# Side-chain replacements in a minibinder against an Alcaligenaceae response regulator

The starting design was an 83-residue minibinder that rested two helices against a two-component system response regulator from Alcaligenaceae. The target sequence used here may be just one domain of that protein.

Target sequence: MFMDRDSAYYSAYSILVVEDDAALAGNVLTALTLEGFLVDAAYDGNMAIHALAERKFDLLVLDIGLPGKDGYQVLTHLRETLRSEVPVILLTARGSLEDKKTGFTVGADDYLTKPFALEELVYRIKALLRRADSTPGFWVELSHGALRMSIRNQQVWIDGREVHLPKKGMLILELLLTHPGRLISRESLERALWRDEVPNSDALRSQVHILRRTLAAHGYTGIETVSGSGWRLSDTK

Starting binder sequence: SKDYFKEFGFSVPRSQQRVFERVREHLKEKYKEYKEDPSAFNKFKLELAQLNFVKFFRRNGLSEEDAKKLVKFILEEIKKELQ

Predicted structure:
Amino acid sequence: MFMDRDSAYYSAYSILVVEDDAALAGNVLTALTLEGFLVDAAYDGNMAIHALAERKFDLLVLDIGLPGKDGYQVLTHLRETLRSEVPVILLTARGSLEDKKTGFTVGADDYLTKPFALEELVYRIKALLRRADSTPGFWVELSHGALRMSIRNQQVWIDGREVHLPKKGMLILELLLTHPGRLISRESLERALWRDEVPNSDALRSQVHILRRTLAAHGYTGIETVSGSGWRLSDTK
Amino acid sequence: SKDYFKEFGFSVPRSQQRVFERVREHLKEKYKEYKEDPSAFNKFKLELAQLNFVKFFRRNGLSEEDAKKLVKFILEEIKKELQ
Repeated sequence: MFMDRDSAYYSAYSILVVEDDAALAGNVLTALTLEGFLVDAAYDGNMAIHALAERKFDLLVLDIGLPGKDGYQVLTHLRETLRSEVPVILLTARGSLEDKKTGFTVGADDYLTKPFALEELVYRIKALLRRADSTPGFWVELSHGALRMSIRNQQVWIDGREVHLPKKGMLILELLLTHPGRLISRESLERALWRDEVPNSDALRSQVHILRRTLAAHGYTGIETVSGSGWRLSDTK
Repeated sequence: SKDYFKEFGFSVPRSQQRVFERVREHLKEKYKEYKEDPSAFNKFKLELAQLNFVKFFRRNGLSEEDAKKLVKFILEEIKKELQ
């Protein structure tokens, strides 16, 4: 029986998707709903500005290439007129350095080049929401066996004793604990840690090794390697 | 807040009350938008809001069939509130 634990963490987070391509918007809205997000959409820049003025959203997914007011104009309005710090992910047709610099200069928090995997969008949304200090009541402690993690406070405990982890170890553990028992692929972890800039073919294995050793020194041995596939938290360790 | 034990054998756990309230308010907003403008897209957003609520109840122990019935019941409550 499948249990969707992600829904518990994100059911109250609201996402506005601004995209004029109805098929893409529909696919994104469906994927986000299945992850437990509350979703809404706008098809153009004026509709987006109206929605942003009337309602609070926890994150904005914003296509640059909108008819009328483009995504940069919407973002400028959000930052300068509405004075909002809500996290923004830009959707862009190009990943050029100039396009990225323009987006970040105007105040975007992340970007995603089309075409993209819906799984990658979901991951980036979750990462931004965990870092934003927007809604204290939505942060739930993650646990598996003796291991506990506070995402908001960036703290980890094993049997009630605090364990200090390096930043990359924290990111790996968070992803594994978000989906206990579920296999997390090498590719997914590499994207989480380095996006498109993976240092070398052994970088992830080294980070998992460090994490596993640190946890084992405190009595936790639940990280399972599934050869050729990825990593997960086992049910019985 | 709301208790559905009489009709469905379900009460919203205390730890889930805040999530329940936000999901319910979201469904109400999508219904209001659909009522005011019954476009295909507003119908689609209303359906997604209902799906989200079904997942909430399933996570809290209801079967899919019972979760769908309860969401439909709640939507009727919302319709009466907006009359």

On the binder's first helix, Arg22 hydrogen-bonded to the backbone of target Ala12 and formed a salt bridge with target Asp58, while His26 lay against the target's strand residues Leu38 and Val39. Binder Lys30 and Glu33 paired with target Asp40 and Arg55 respectively, although each also sat near a like charge.

On the second helix, binder Phe41, Phe44, Leu48, Leu51 and Lys55 ran along a target helix carrying Gly26, Leu29, Thr33 and Leu34. Binder Lys45 paired with target Asp40, Asn52 hydrogen-bonded to the target's Gly36–Phe37 loop, and Arg59 to target Ser11.

All structures and all changes in binding described here were computed, and none was checked by experiment. Each mutant was built from, and compared with, the best design so far, called the incumbent. Replacements always refer to the binder.

## Phe8Val

Phe8Val scored about level with the starting design, which remained the incumbent. Neither side chain at this loop position made a steady contact with the target. The pose shifted, but trading the ring for a small branched group had no evident interface contact to disturb.

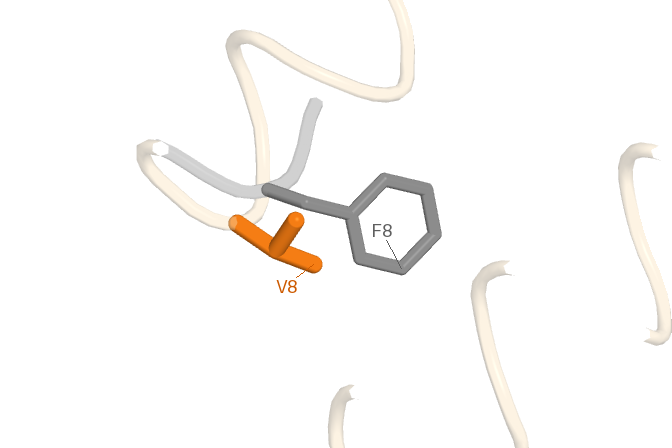
Phe8Val, with no target residue near enough to draw; close-ups show the old side chain in gray, the new one in orange and target residues in blue. The close-ups each come from a single predicted structure, whose polar contacts are dashed; the description keeps to bonds found in a majority of the models.

## Phe41Met

Phe41Met was predicted to leave binding essentially unchanged and was not kept. The phenylalanine on the second helix had touched target Leu29, Ala41 and Tyr43, whereas methionine, in a shifted pose, retained only Tyr43. The ring's wider reach was apparently dispensable.

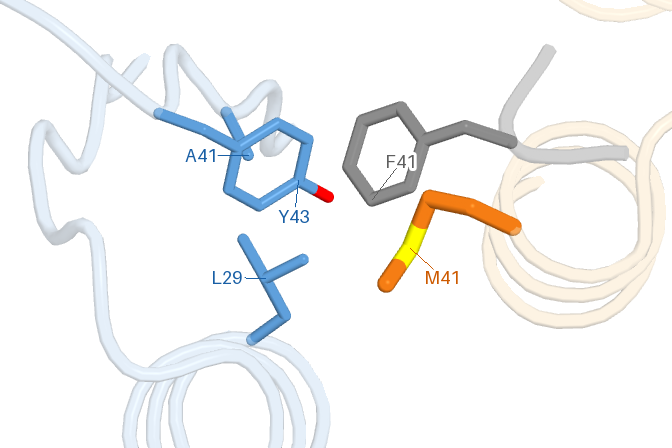
Phe41Met with target Leu29, Ala41 and Tyr43.

## Leu48Ser

Leu48Ser scored far below the incumbent and was discarded. Leucine had rested on target Leu29 and Thr33, in the middle of the second helix's contact strip, and the mutant could not be placed reliably on the target. A small polar serine probably left that greasy patch uncovered.

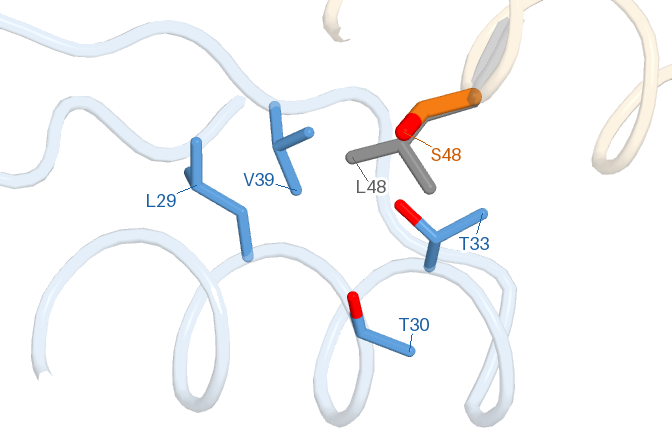
Leu48Ser overlaid on the earlier pose, with target Leu29, Thr30, Thr33 and Val39.

## Phe41Leu + Asn52Arg

Phe41Leu + Asn52Arg was predicted to strengthen binding and became the incumbent. Leu41, like methionine before it, touched only target Tyr43. Asn52 had hydrogen-bonded to the backbone of target Gly36 and Phe37; arginine kept the Gly36 bond and also lay against that residue.

Glycine leaves its backbone exposed, which can suit a long side chain able to both cover it and donate a hydrogen bond. Since the two replacements came together, however, neither can be given the credit.

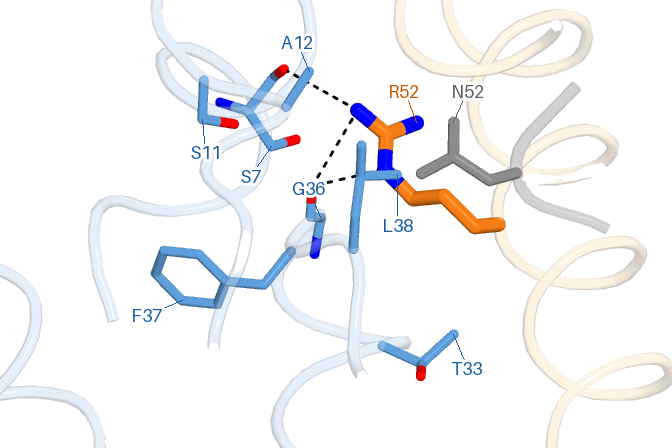
Asn52Arg with target residues including Ser11, Gly36, Phe37 and Leu38.

## Val23Tyr + Leu41Tyr

The calculation strongly disfavored Val23Tyr + Leu41Tyr, and the pair was dropped. Val23, on the first helix, had only grazed target Ala12 and Leu38, while Leu41 had met target Tyr43. No dependable pose emerged. Position 41 had already accommodated a ring, which casts some suspicion on crowding at 23, though the added hydroxyl at 41 could also have mattered.

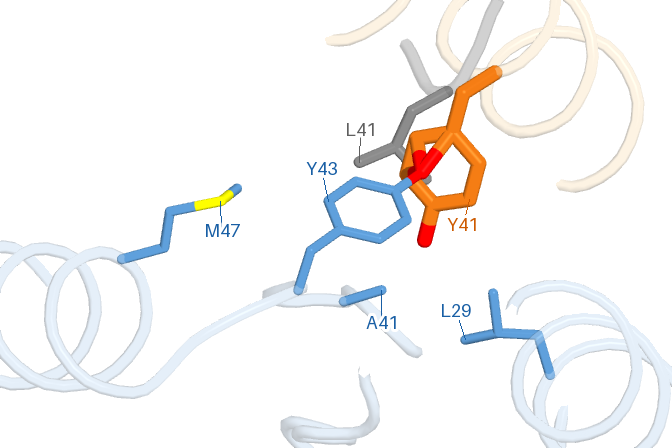
Leu41Tyr with target Leu29, Ala41, Tyr43 and Met47.

## Arg52His

Arg52His performed about as well as the incumbent in silico, so arginine stayed. Histidine preserved the hydrogen bond to the target's Gly36 backbone and lay against target Ser11, Gly36, Phe37 and Leu38. Elsewhere, binder Arg22 picked up target Ser14 and Leu38, and binder Arg59 bonded to target Ser11.

The extra contacts brought no net advantage. Asparagine, arginine and histidine all made the Gly36 bond, suggesting that a hydrogen-bond donor was the common requirement here.

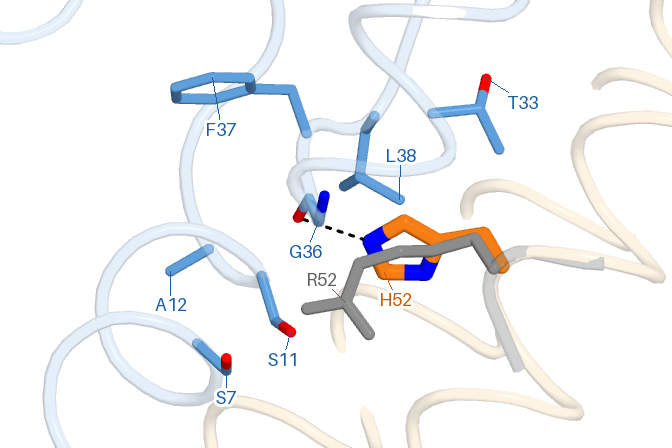
Arg52His with target residues including Ser11, Gly36, Phe37 and Leu38.

## Val23Ser + Leu48Tyr

Val23Ser + Leu48Tyr was predicted to weaken binding greatly and was rejected. In the incumbent, Leu48 nestled among target Leu29, Thr33 and Val39, with Val23 at the margin of the interface. The mutant's placement was too uncertain to interpret. Tyrosine may have overfilled the leucine's site, or serine, a poorer helix residue than many nonpolar ones, may have loosened the binder's own packing.

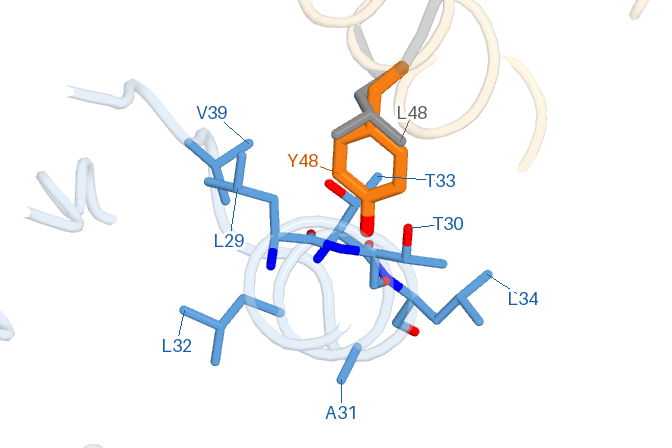
Leu48Tyr overlaid on the earlier pose, with target residues including Leu29, Thr33 and Val39.

## Val19Ile + Leu51Ser

Val19Ile + Leu51Ser underperformed the incumbent in silico and was set aside. On the first helix, Val19 had brushed target Tyr9, Ser11 and Ala12, and isoleucine settled against Ser11. On the second, Ser51 lost leucine's contact with target Thr33. Uncovering that threonine is a plausible cause, but the pair does not separate the two effects.

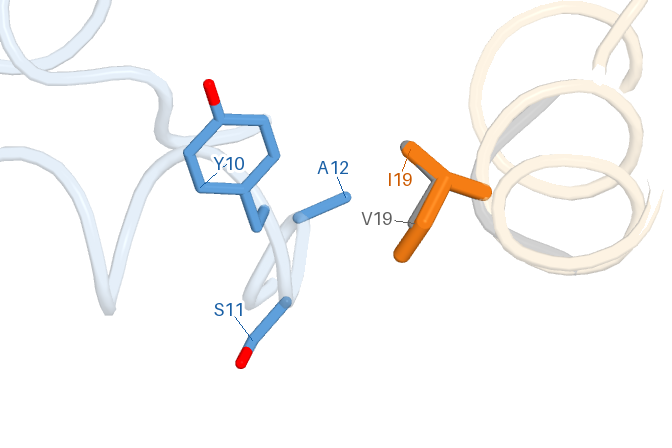
Val19Ile with target Tyr10, Ser11 and Ala12, the old binder overlaid on the new pose.

## Leu51Tyr

Leu51Tyr scored below the incumbent, so leucine was retained. Tyrosine contacted target Leu34 instead of Thr33, and binder Glu29 gained a contact with target Arg55. Both the small and the large substitute at 51 had now given up Thr33 in a poorer mutant, suggesting that leucine's fit over the threonine was useful.

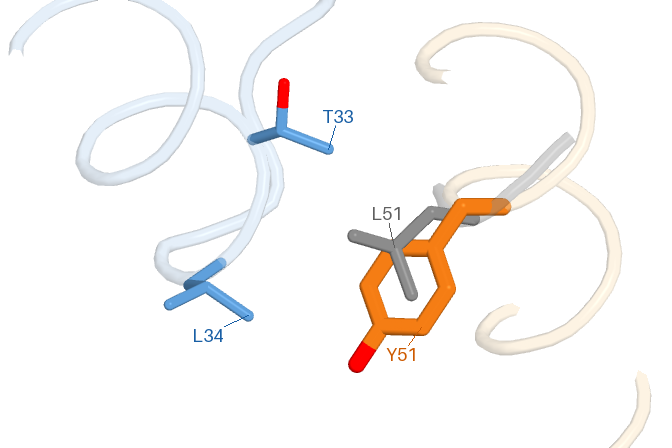
Leu51Tyr with target Thr33 and Leu34.

## Arg22Tyr + Arg59Lys

A large predicted loss of binding ruled out Arg22Tyr + Arg59Lys. Arg22 had supplied a hydrogen bond and packing at target Ala12, plus the salt bridge to target Asp58. Arg59 had only skimmed target Asp4 and Asp6. The mutant gave no trustworthy pose. Putting a rigid, uncharged ring at the better-connected position 22 seems the likelier cause, though it was not tested alone.

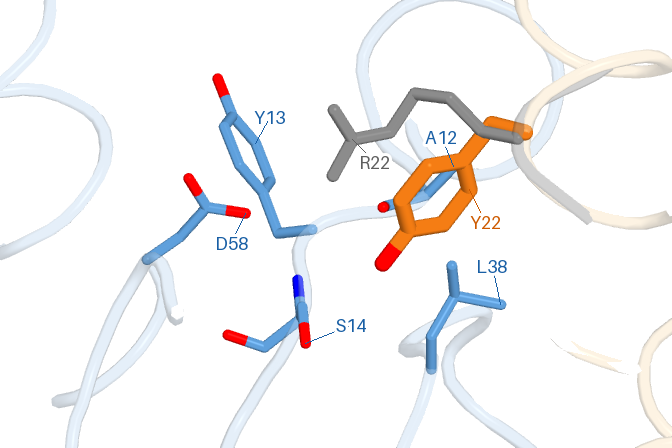
Arg22Tyr overlaid on the earlier pose, with target residues including Ala12, Leu38 and Asp58.

## Leu48Phe

Leu48Phe was heavily disfavored by the calculation and went no further. Leucine's seat among target Leu29, Thr33 and Val39 gave way to a complex that could not be modelled with confidence. Because phenylalanine is also hydrophobic, this single replacement implies that shape mattered too. Serine was probably too small and polar, and the aromatic rings too bulky or flat.

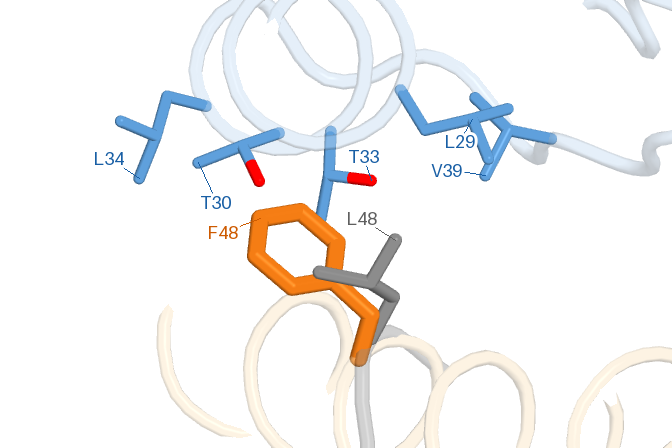
Leu48Phe overlaid on the earlier pose, with target residues including Leu29, Thr33 and Val39.

## Val23Gln + Glu33His

Val23Gln + Glu33His fell far below the incumbent in silico and was not adopted. Again there was no reliable pose. Histidine removed the acid that had paired with target Arg55, while glutamine put a polar group in place of a valine that hardly met the target. Every mutant altering Val23 had fared very poorly, hinting at a structural role, but each also carried another replacement.

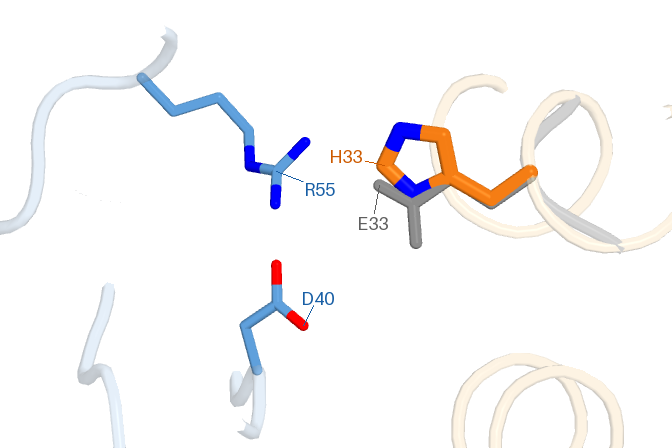
Glu33His overlaid on the earlier pose, with target Asp40 and Arg55.

## Val19Ala + Lys45Arg

Val19Ala + Lys45Arg was predicted to weaken binding sharply, and the incumbent stood. Lys45 had both lain against target Asp40 and formed a salt bridge with it, whereas Val19 made only glancing contacts. Arginine conserved the charge, yet no credible pose was found. Its broader tip or the smaller side chain at 19 could have been responsible; the contacts do not settle which.

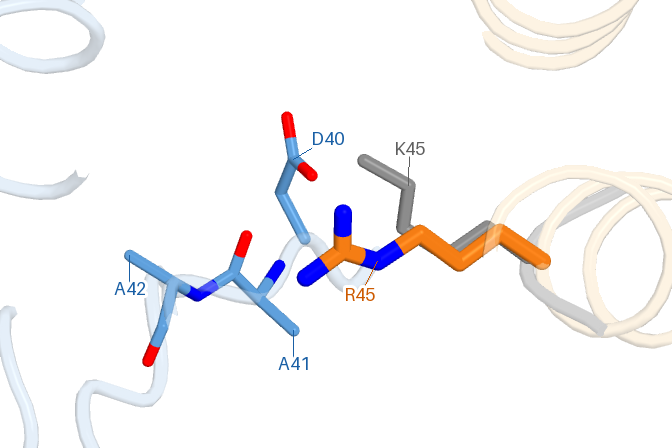
Lys45Arg overlaid on the earlier pose, with target Asp40, Ala41 and Ala42.

## Glu33Asp

Glu33Asp outperformed the incumbent in silico and replaced it. Like glutamate, aspartate formed a salt bridge with target Arg55 while remaining near the like-charged target Asp40. The differences lay with its neighbors on the first helix: Glu29 now rested on target Arg55, though also near target Asp40, and Lys30 packed against that aspartate. The shorter acid may have let this end of the helix settle closer.

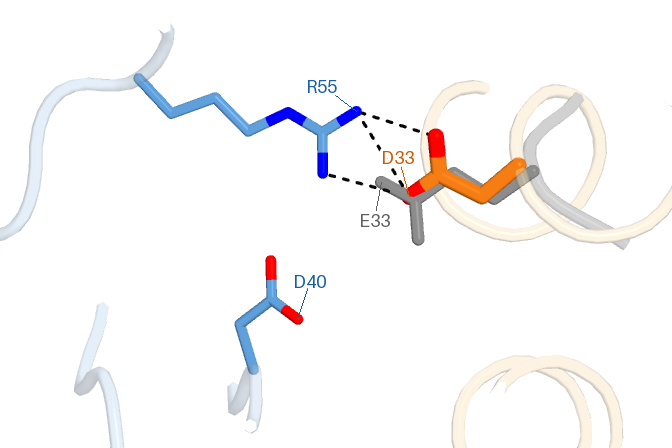
Glu33Asp with target Asp40 and Arg55.

## Arg22Lys + Lys30Met

The calculation favored Arg22Lys + Lys30Met, making it the new incumbent. Lys22 kept the packing on target Ala12 and the hydrogen bond to the target's Ser11 backbone, but lacked arginine's bond to Ala12 and salt bridge to target Asp58. Met30 still lay against target Asp40, giving up both the salt bridge and the unfavorable proximity to target Arg55.

Binder Glu29 was no longer close to target Asp40. However, binder Lys45 came near target Arg55 and lost its packing on Asp40, and binder Arg59 left target Tyr10. Relief of repulsion may have contributed, though neither replacement was isolated. The two lost salt bridges were evidently not essential.

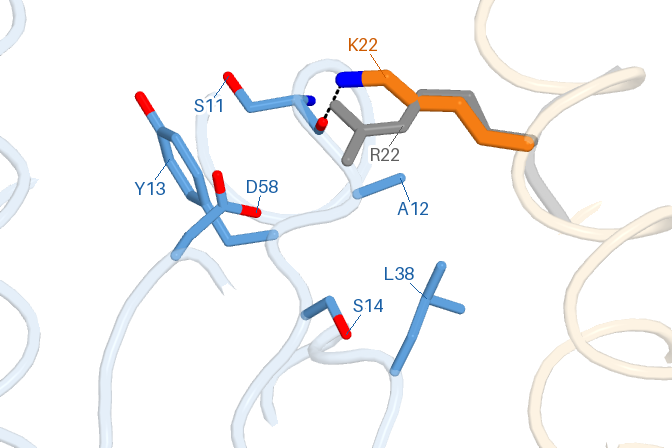
Arg22Lys with target residues including Ser11, Ala12 and Asp58.

## Lys55Ile

Lys55Ile scored above the incumbent and was carried forward. Both side chains, on the second helix, touched the same target residues, Tyr9 and Leu34. Lysine had probably been using only its hydrocarbon stem, so isoleucine could offer these hydrophobic partners a similar surface without bringing a charge along.

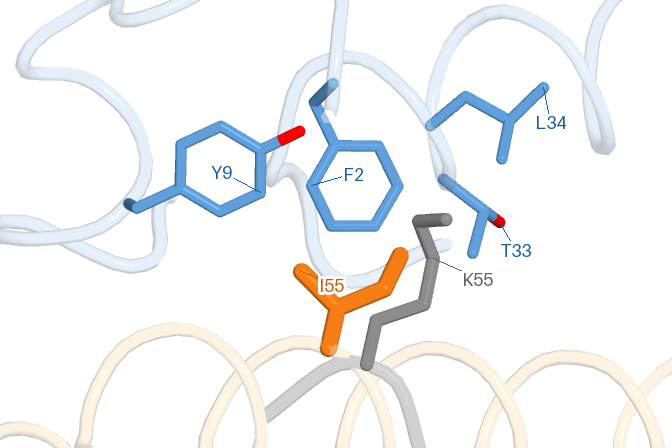
Lys55Ile with target Phe2, Tyr9, Thr33 and Leu34.

## Lys22Thr

Lys22Thr was predicted to weaken binding, and lysine stayed. In the incumbent, lysine reached the backbone of both target Ser11 and Ala12; threonine still touched Ala12 but made neither hydrogen bond. The pose shifted, separating binder His26 from target Val39 and binder Met30 from target Asp40, and breaking binder Arg52's bond to the target's Tyr9 backbone. A long, flexible donor at 22 appeared to help hold the whole arrangement in place.

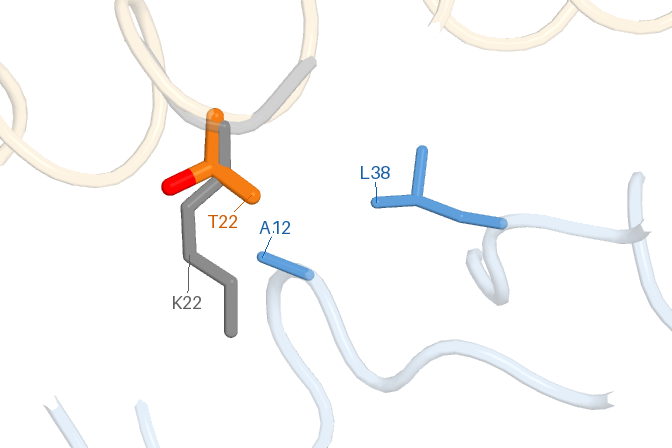
Lys22Thr with target Ala12 and Leu38, the old binder overlaid on the new pose.

## Arg59Met

Arg59Met was neither favored nor disfavored by the calculation and was not kept. Arginine had lain against target Tyr9, while methionine only brushed target Tyr10. Arg59's partners had varied from design to design, consistent with a peripheral position that contributed little.

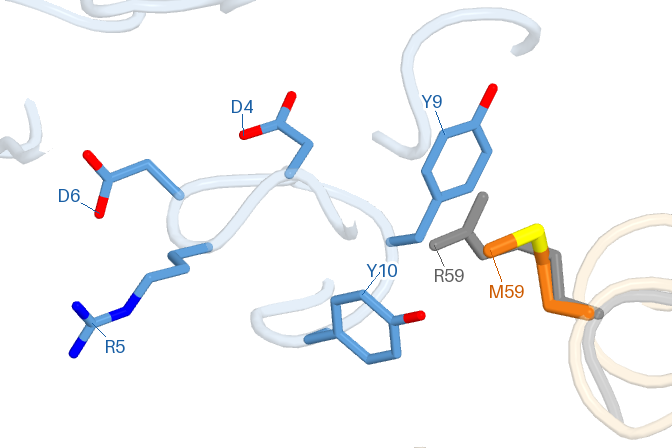
Arg59Met with target Asp4, Arg5, Asp6, Tyr9 and Tyr10.

## The final design and what the target wants

The best design overall was the Lys55Ile mutant, carrying Arg22Lys + Lys30Met + Glu33Asp + Phe41Leu + Asn52Arg + Lys55Ile. It scored far above the starting design, and its interface was predicted with confidence.

Final binder sequence: SKDYFKEFGFSVPRSQQRVFEKVREHLKEMYKDYKEDPSALNKFKLELAQLRFVIFFRRNGLSEEDAKKLVKFILEEIKKELQ

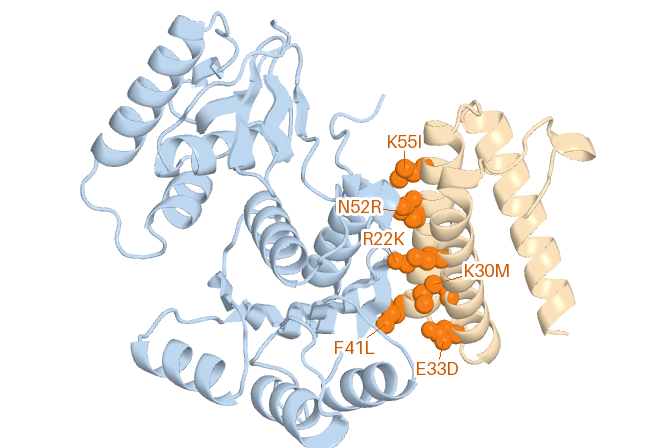
The final complex, with the target in pale blue, the binder in pale orange and side chains that differ from the start as orange spheres.

The predictions favor a closely fitted aliphatic strip on the binder's second helix: leucine at 48 among target Leu29, Thr33 and Val39, leucine at 51 over target Thr33, and isoleucine at 55 against target Tyr9 and Leu34. Binder Phe44 and His26 also lined the interface, but were never varied.

Around that strip, the calculations favor hydrogen-bond donors that reach exposed target backbone, namely a long side chain such as lysine at binder 22 for Ser11 and Ala12, and arginine or histidine at binder 52 for Gly36. Beside the target's oppositely charged Asp40 and Arg55, the preferred binder combination was a short acid at 33 and a neutral methionine at 30, with Lys45 still paired to Asp40.

The predictions argue against serine or aromatic rings at binder 48, tyrosine at 51 and a short side chain at 22. Changes to binder Val19, Val23 and Lys45 deserve caution, although they were only tried in pairs. Binder positions 8, 41 and 59 appeared more forgiving, and added contacts or salt bridges were not in themselves a guide to stronger predicted binding.